# A two-helix minibinder for a Holdemanella sensor histidine kinase

The starting design is an 87-residue minibinder that lays two helices against a largely helical target, a sensor histidine kinase from Holdemanella, or possibly one domain of it.

Target: MKYNVGKNKNRDVYIDECIDLVDHLTKNIQQILSEYSIENLKDDEEVVQIKDILSSVLEKYDVLIHQKELRIQNDLKNETMYIGKAALNIILSNLISNAINYTHEKDTIHIGIEQGYFFIQNKQDPTQSKGNGLGLYIVRNLLDNYKMKYETIEGEKFIFEIKLK

Starting design: SKSERIFRRLMENAQILMFIKGEVQKIRRENKKNRIELKKNAKSPKLPKLKKRTKKQHKKHTKILKKNKKILKKVKKDLKQLKKLSQ

Predicted starting complex, target first:
Amino acid sequence: MKYNVGKNKNRDVYIDECIDLVDHLTKNIQQILSEYSIENLKDDEEVVQIKDILSSVLEKYDVLIHQKELRIQNDLKNETMYIGKAALNIILSNLISNAINYTHEKDTIHIGIEQGYFFIQNKQDPTQSKGNGLGLYIVRNLLDNYKMKYETIEGEKFIFEIKLK
Amino acid sequence: SKSERIFRRLMENAQILMFIKGEVQKIRRENKKNRIELKKNAKSPKLPKLKKRTKKQHKKHTKILKKNKKILKKVKKDLKQLKKLSQ
């Protein structure tokens, strides 16, 4: 094979090139979103059932959730958020995707409401690489656009909280 | 709407990028594990089989890396189009 038979250093260079290209394209997405999303993603705000949007998002990621054998603890009932439906779909998609990526196999992602805050949390897998800044960047931009309050808490657990009212 | 389509395509591309980065990092970890196993078994009668298995796995990894690079080129092209549409 023309590609670096028997040398791990040459394979590592090829791997590094792939990672560098991914990081470059991720920055391109961030640039497009920063120029675009604040003024161009203005859904009509409405009262949205959070559990309905979350169910759709979880179905979308069902294969990945199964592959990691993750447990989803969903304590939502009839809680609502005043926001655009499309924006909430994007927010939850990115939060769930982030949680799937950073949660240990066979561990739990916990979603619920506490004292007026929607939360999603998971125990962090310290062996996972950093670099999931794009998803949270998108979430923060959308929440800022709707003037909603949120908080990220990092430690042994990763927690993202959104104030509902 | 036009804005929703552009945003959806950006999110699809972001998911592809995250998936590819995960696959490439998994390959890196497997290569490191293989190097360690080969060193531990340098004098073992198992070494020829381990080398053959490792060589076969490296060929599979190379195929995956080439496929991912082709996908990344498509993502790059789509992002150029999305940037034009977003202006």
């Amino acid at each position: 094979m023309k590609y670096n038979v028997g040398k791990n250093k040459n394979r590592d260079v090829y791997i590094d090139e792939c990672i560098d290209l991914v990081d470059h394209l991720t920055k391109n997405i961030q640039q497009i979103l920063s120029e675009y999303s604040i003024e161009n993603l203005k859904d009509d705000e409405e009262v949205v059932q959070i559990k309905d949007i979350l169910s759709s998002v979880l179905e979308k990621y069902d294969v990945l959730i199964h592959q990691k054998e993750l447990r989803i603890q969903n304590d939502l009932k009839n809680e609502t958020m005043y926001i655009g439906k499309a924006a909430l779909n994007i927010i939850l998609s990115n939060l769930i995707s982030n949680a799937i990526n950073y949660t240990h196999e066979k561990d739990t992602i916990h979603i619920g409401i506490e004292q007026g805050y929607f939360f999603i949390q998971n125990k962090q897998d310290p062996t996972q690489s950093k670099g999931n800044g794009l998803g949270l960047y998108i979430v923060r931009n959308l929440l800022d656009n709707y003037k909603m309050k949120y908080e990220t808490i990092e430690g042994e657990k990763f927690i993202f909280e959104i104030k509902l009212k | 709407s036009k804005s929703e389509r552009i945003f959806r395509r950006l999110m699809e591309n972001a998911q592809i990028l995250m998936f590819i980065k995960g696959e490439v990092q998994k390959i890196r970890r497997e290569n490191k594990k293989n190097r360690i196993e080969l060193k531990k078994n340098a004098k073992s009668p198992k070494l020829p089989k381990l080398k053959k298995r490792t060589k076969k796995q490296h060929k599979k990894h190379t195929k995956i890396l080439k496929k991912n690079k082709k996908i990344l080129k498509k993502v790059k092209k789509d992002l150029k189009q999305l940037k034009k549409l977003s202006q």

The binder's first helix runs from target Tyr36, past Leu33 and Ile90, to Asp16 and Asp12. Its second helix follows the target from Arg11 to Tyr36. All structures and binding outcomes here come from a prediction model, not from measurement.

## The contact face of the two helices

Round 1 changes isoleucine 6 to proline and leucine 17 to glutamine. For predicted binding, the pair is strongly detrimental. Binder Ile6 originally rests on target Tyr36, and Leu17 on target Val22, Leu25 and Thr26, but the variant cannot be placed reliably. Either a helix-breaking proline or a polar amide among hydrophobic neighbors could be responsible.

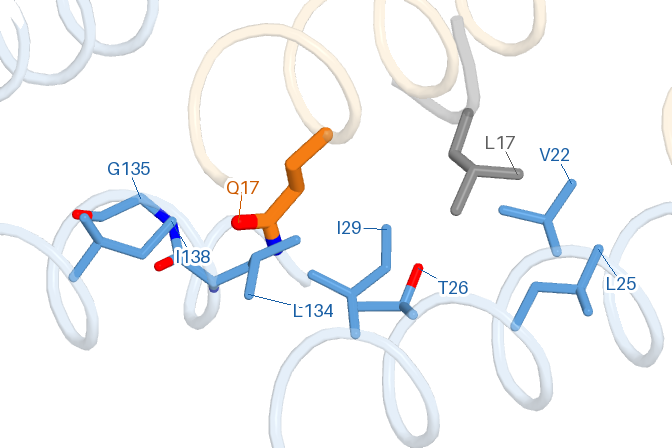
Leucine 17 to glutamine, overlaid on the earlier pose, with the old side chain gray, the new one orange and target residues, including Val22, Leu25 and Thr26, blue. The close-ups each come from a single predicted structure, whose polar contacts are dashed; only those that persist from model to model count as bonds in the text.

Round 2 changes glutamine 15 to lysine and leucine 79 to tyrosine. Predicted binding goes down sharply. The lysine gives up a hydrogen bond to target Tyr61, while the tyrosine trades target Leu25 for Asn28, keeping Ile29 and Ile32. Their effects cannot be separated.

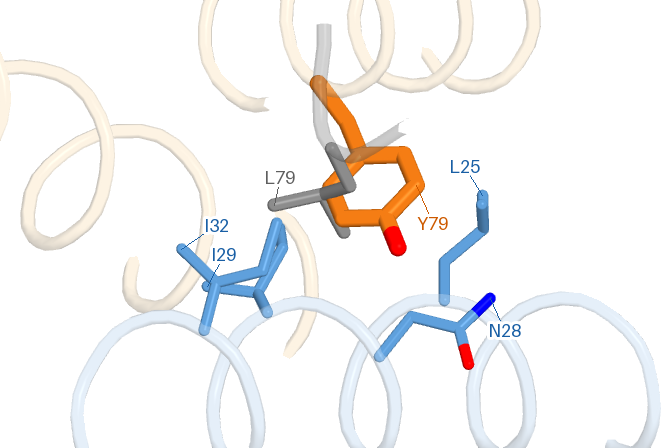
Leucine 79 to tyrosine, with target Leu25, Asn28, Ile29 and Ile32.

Following round 3, isoleucine 16 to leucine, modelled binding is essentially unaltered. Neither side chain makes lasting contact with the target.

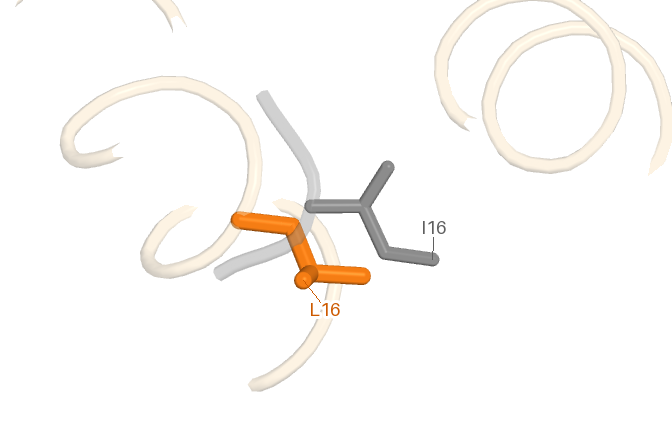
Isoleucine 16 to leucine, with no target residue near enough to draw.

Round 4, lysine 69 to tyrosine, is predicted to be neutral. The lysine lies against target Tyr14 and the new ring against Leu21, apparently an even exchange. The starting design remains the current lead.

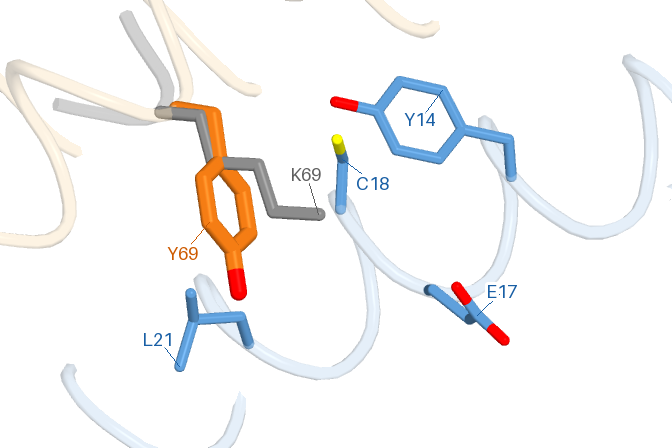
Lysine 69 to tyrosine, with target Tyr14, Glu17, Cys18 and Leu21.

## The two ends of the interface

With round 5, phenylalanine 7 to isoleucine, predicted binding goes up, and this variant becomes the current lead. The ring touches target Leu33, Leu41, Ile90, Ile138 and Leu142, whereas isoleucine meets Tyr36 and Leu41. Meanwhile, binder Arg8 gains a hydrogen bond to the target's Leu41 backbone and a salt bridge with Asp43. The smaller side chain may let this end of the helix settle more favorably.

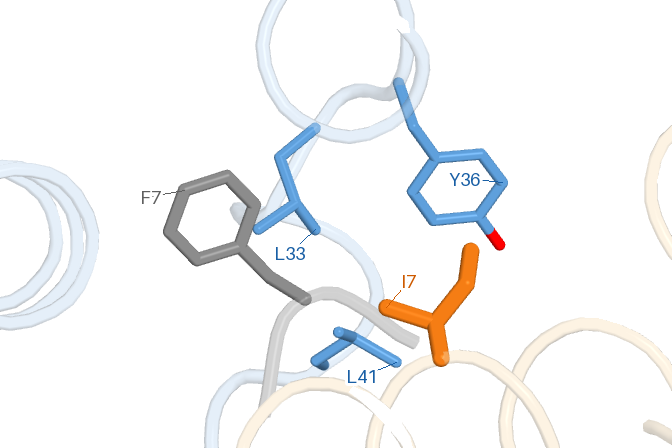
Phenylalanine 7 to isoleucine, the old binder overlaid on the new pose, with target Leu33, Tyr36 and Leu41.

Following round 6, arginine 28 to tryptophan with leucine 82 to asparagine, computed binding is greatly reduced. Tryptophan keeps contact with target Ile15 but cannot replace the salt bridge to Asp16, and asparagine only grazes target Ile32, where leucine fits snugly. Either loss could matter.

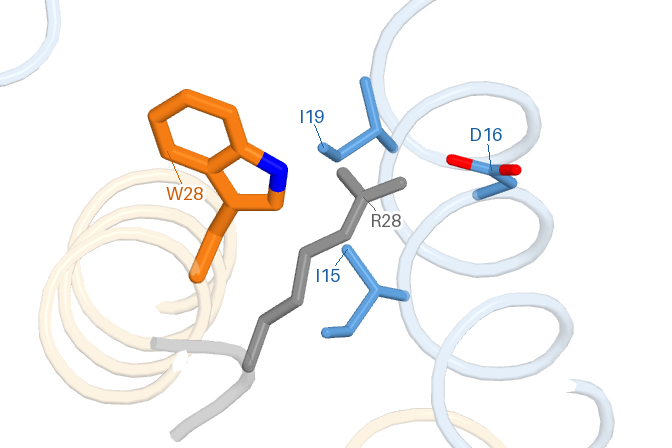
Arginine 28 to tryptophan, with target Ile15, Asp16 and Ile19.

Round 7 combines arginine 8 to phenylalanine with histidine 58 to tyrosine, and is neutral for predicted binding. Phenylalanine exchanges the links to target Leu41 and Asp43 for contact with Ile90. Tyrosine stays against target Arg11 but moves the hydrogen bond to Asn8. Neither mutation is kept.

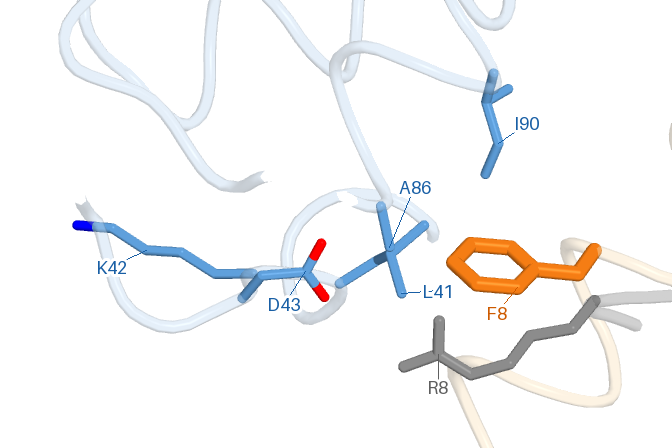
Arginine 8 to phenylalanine, with target Leu41, Lys42, Asp43 and Ile90.

In round 8, leucine 65 to phenylalanine, modelled binding stays put, as does the current lead. Both side chains cover target Tyr14 and Ile15. New contacts with target Tyr36 may offset the loss of binder Arg8's polar links.

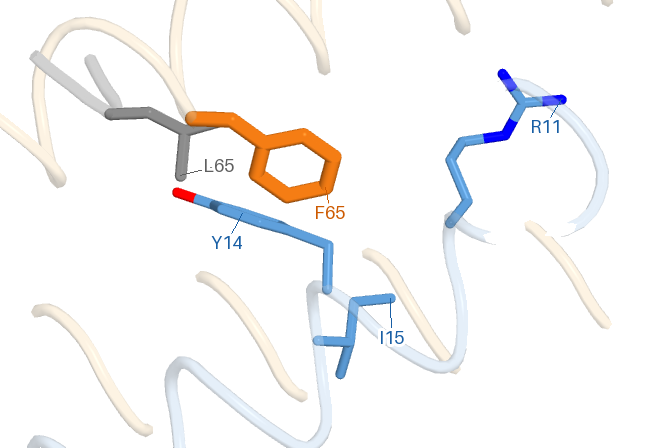
Leucine 65 to phenylalanine, with target Arg11, Tyr14 and Ile15.

## Along the first helix

Following round 9, alanine 14 to glutamine with lysine 60 to valine, predicted binding is enhanced, and both mutations enter the current lead. Glutamine retains alanine's contact with target Leu134 and adds a hydrogen bond to Asn94. Binder position 60 has no persistent target contact before or after, making glutamine the likelier contributor, though neither is tested alone.

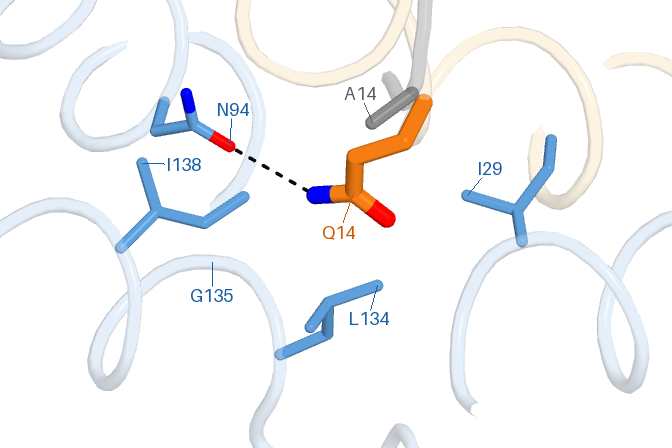
Alanine 14 to glutamine, with target Ile29, Asn94, Leu134 and Ile138.

Round 10, glutamine 15 to asparagine, is predicted to be beneficial and is carried forward. By now the glutamine lies against target Ser97 and hydrogen-bonds to Asn98. Asparagine hydrogen-bonds to both, suggesting that an amide on a shorter arm better matches this polar patch.

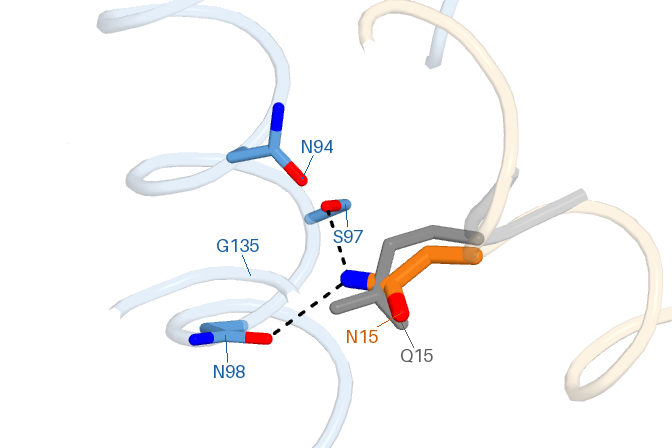
Glutamine 15 to asparagine, with target Asn94, Ser97 and Asn98.

Round 11 returns to isoleucine 16 to leucine, and computed binding stays put. Leucine merely brushes target Tyr61, where isoleucine makes no lasting contact, and is not retained.

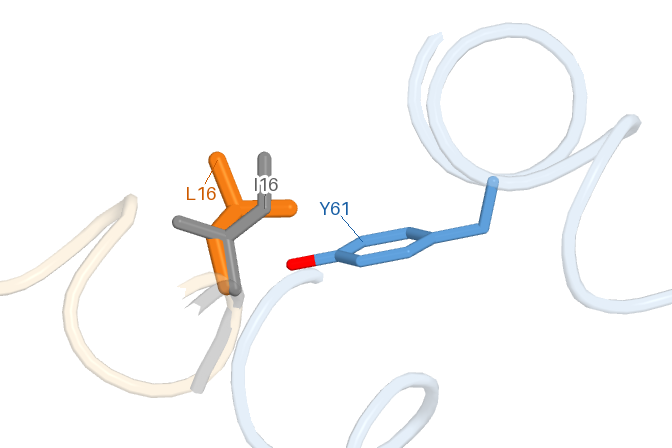
Isoleucine 16 to leucine, with target Tyr61.

Following round 12, arginine 8 to phenylalanine alone, predicted binding is reduced. The ring touches target Lys42 and Ile90 but cannot supply arginine's bonds to Leu41 and Asp43. Binder Asn15 also loses its bond to target Asn98. Since round 7 tolerates this mutation, its cost seems to depend on the surrounding sequence.

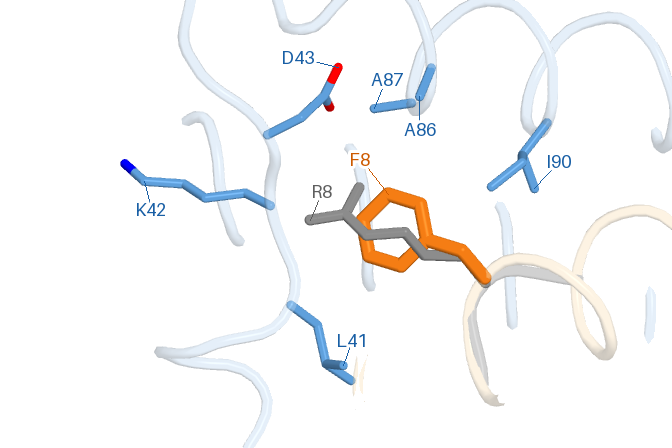
Arginine 8 to phenylalanine, with target Leu41, Lys42, Asp43 and Ile90.

Round 13, glutamate 23 to valine, is detrimental to modelled binding. Both residues scarcely reach target Gln67, so local contacts do not explain the result. The binder does shift, however, and its Arg8 parts from target Asp43.

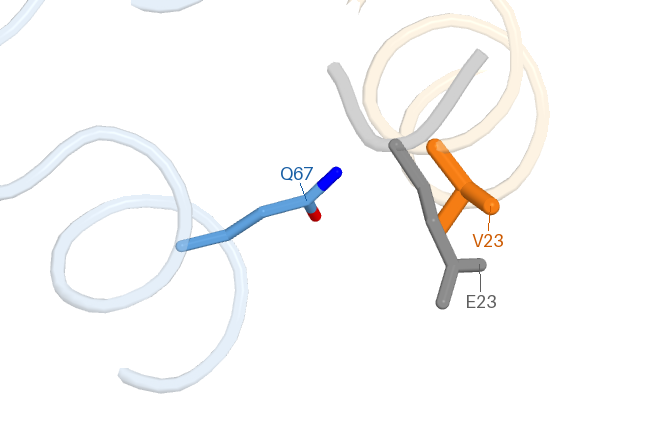
Glutamate 23 to valine, the old binder overlaid on the new pose, with target Gln67.

## The central interface and its rim

With round 14, asparagine 15 to tyrosine and leucine 72 to isoleucine, predicted binding goes down. Tyrosine abandons the hydrogen bonds to target Ser97 and Asn98 to lean on Tyr61 and Leu64. Isoleucine keeps target Leu21 and Val22 but loses Leu25. The pose moves, and either mutation could be the cause.

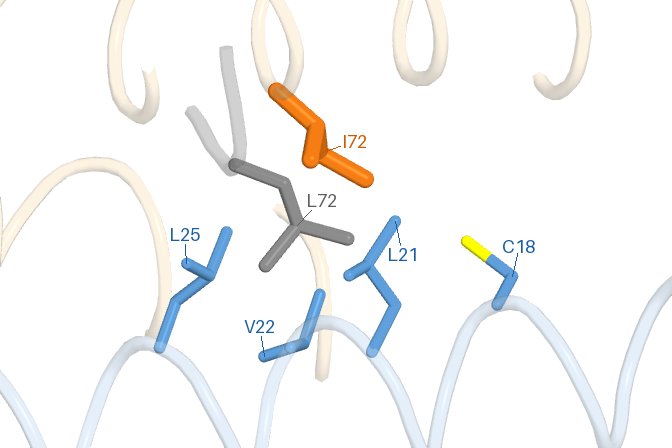
Leucine 72 to isoleucine, with target Cys18, Leu21, Val22 and Leu25.

Following round 15, leucine 79 to arginine, computed binding is greatly reduced. Leucine sits on target Leu25 and Ile29, while arginine lies against Asn28 and Ile32 in a shifted pose. Tyrosine also loses Leu25 in round 2, so this site appears to prefer a compact aliphatic side chain.

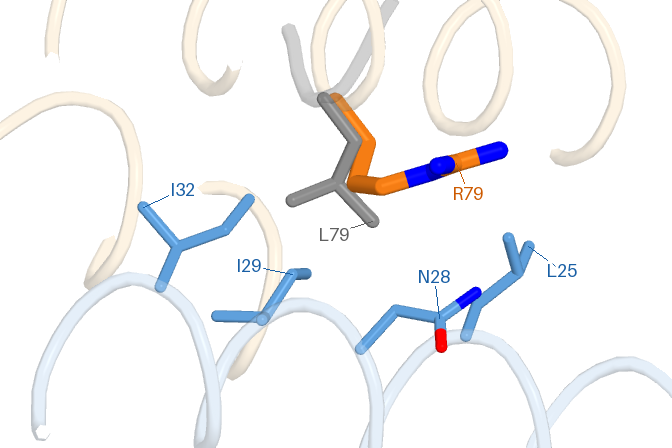
Leucine 79 to arginine, with target Leu25, Asn28, Ile29 and Ile32.

Round 16, glutamate 12 to tryptophan, is strongly detrimental to predicted binding. Glutamate forms a salt bridge with target Lys60 and a hydrogen bond to Asn89. Tryptophan finds no stable partner and the binder shifts, suggesting that the carboxylate helps hold the helix in place.

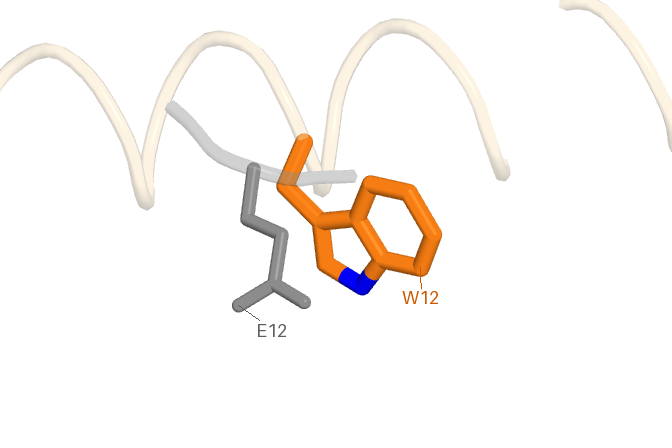
Glutamate 12 to tryptophan, the old binder overlaid on the new pose, with no target residue near enough to draw.

In round 17, isoleucine 16 to leucine with histidine 58 to tyrosine, modelled binding stays put, and neither mutation is kept. Binder position 16 remains clear of the target. Tyrosine again lies against target Arg11 and hydrogen-bonds to Asn8 instead, apparently an equivalent arrangement.

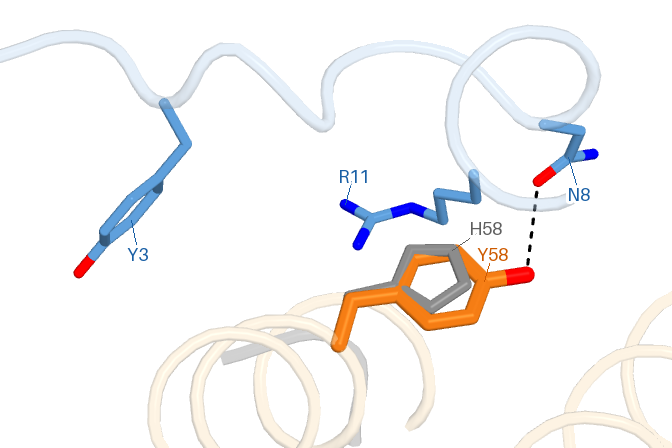
Histidine 58 to tyrosine, with target Tyr3, Asn8 and Arg11.

## What this target wants from a binder

The best design is the one from round 10, carrying phenylalanine 7 to isoleucine, alanine 14 to glutamine, glutamine 15 to asparagine and lysine 60 to valine. Its interface is modelled with confidence, and it is predicted to bind far better than the starting design.

Final design: SKSERIIRRLMENQNILMFIKGEVQKIRRENKKNRIELKKNAKSPKLPKLKKRTKKQHKVHTKILKKNKKILKKVKKDLKQLKKLSQ

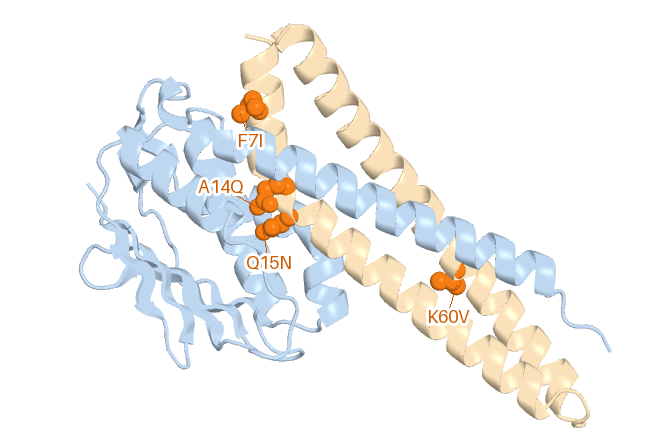
The final complex, with the target pale blue, the binder pale orange and side chains that differ from the start as orange spheres.

The predictions favor a hydrophobic seam held in register by polar contacts. Binder Leu17, Leu72, Leu79 and Leu82 cover the target's nonpolar stripe from Leu21 to Ile32, although only position 79 is tested alone. Binder Met11 nestles among target Leu33, Ile90 and Ile138, and nearby position 7 does better with isoleucine than with phenylalanine.

The target's Asn94, Ser97 and Asn98 appear to suit amides, with glutamine at binder position 14 and asparagine at 15. Complementary charges complete the predicted fit: binder Glu12 with target Lys60, binder Arg8 with target Asp43 and, less certainly, binder Arg28 with target Asp16.

Binder positions 16, 58, 65 and 69 tolerate the substitutions tried, without gain. The predictions argue against replacing salt-bridging residues with aromatic rings, placing charged or bulky groups at position 79, and probably introducing proline into the first helix. They also favor keeping binder Glu23 over valine, a reminder that a residue with little target contact can still matter.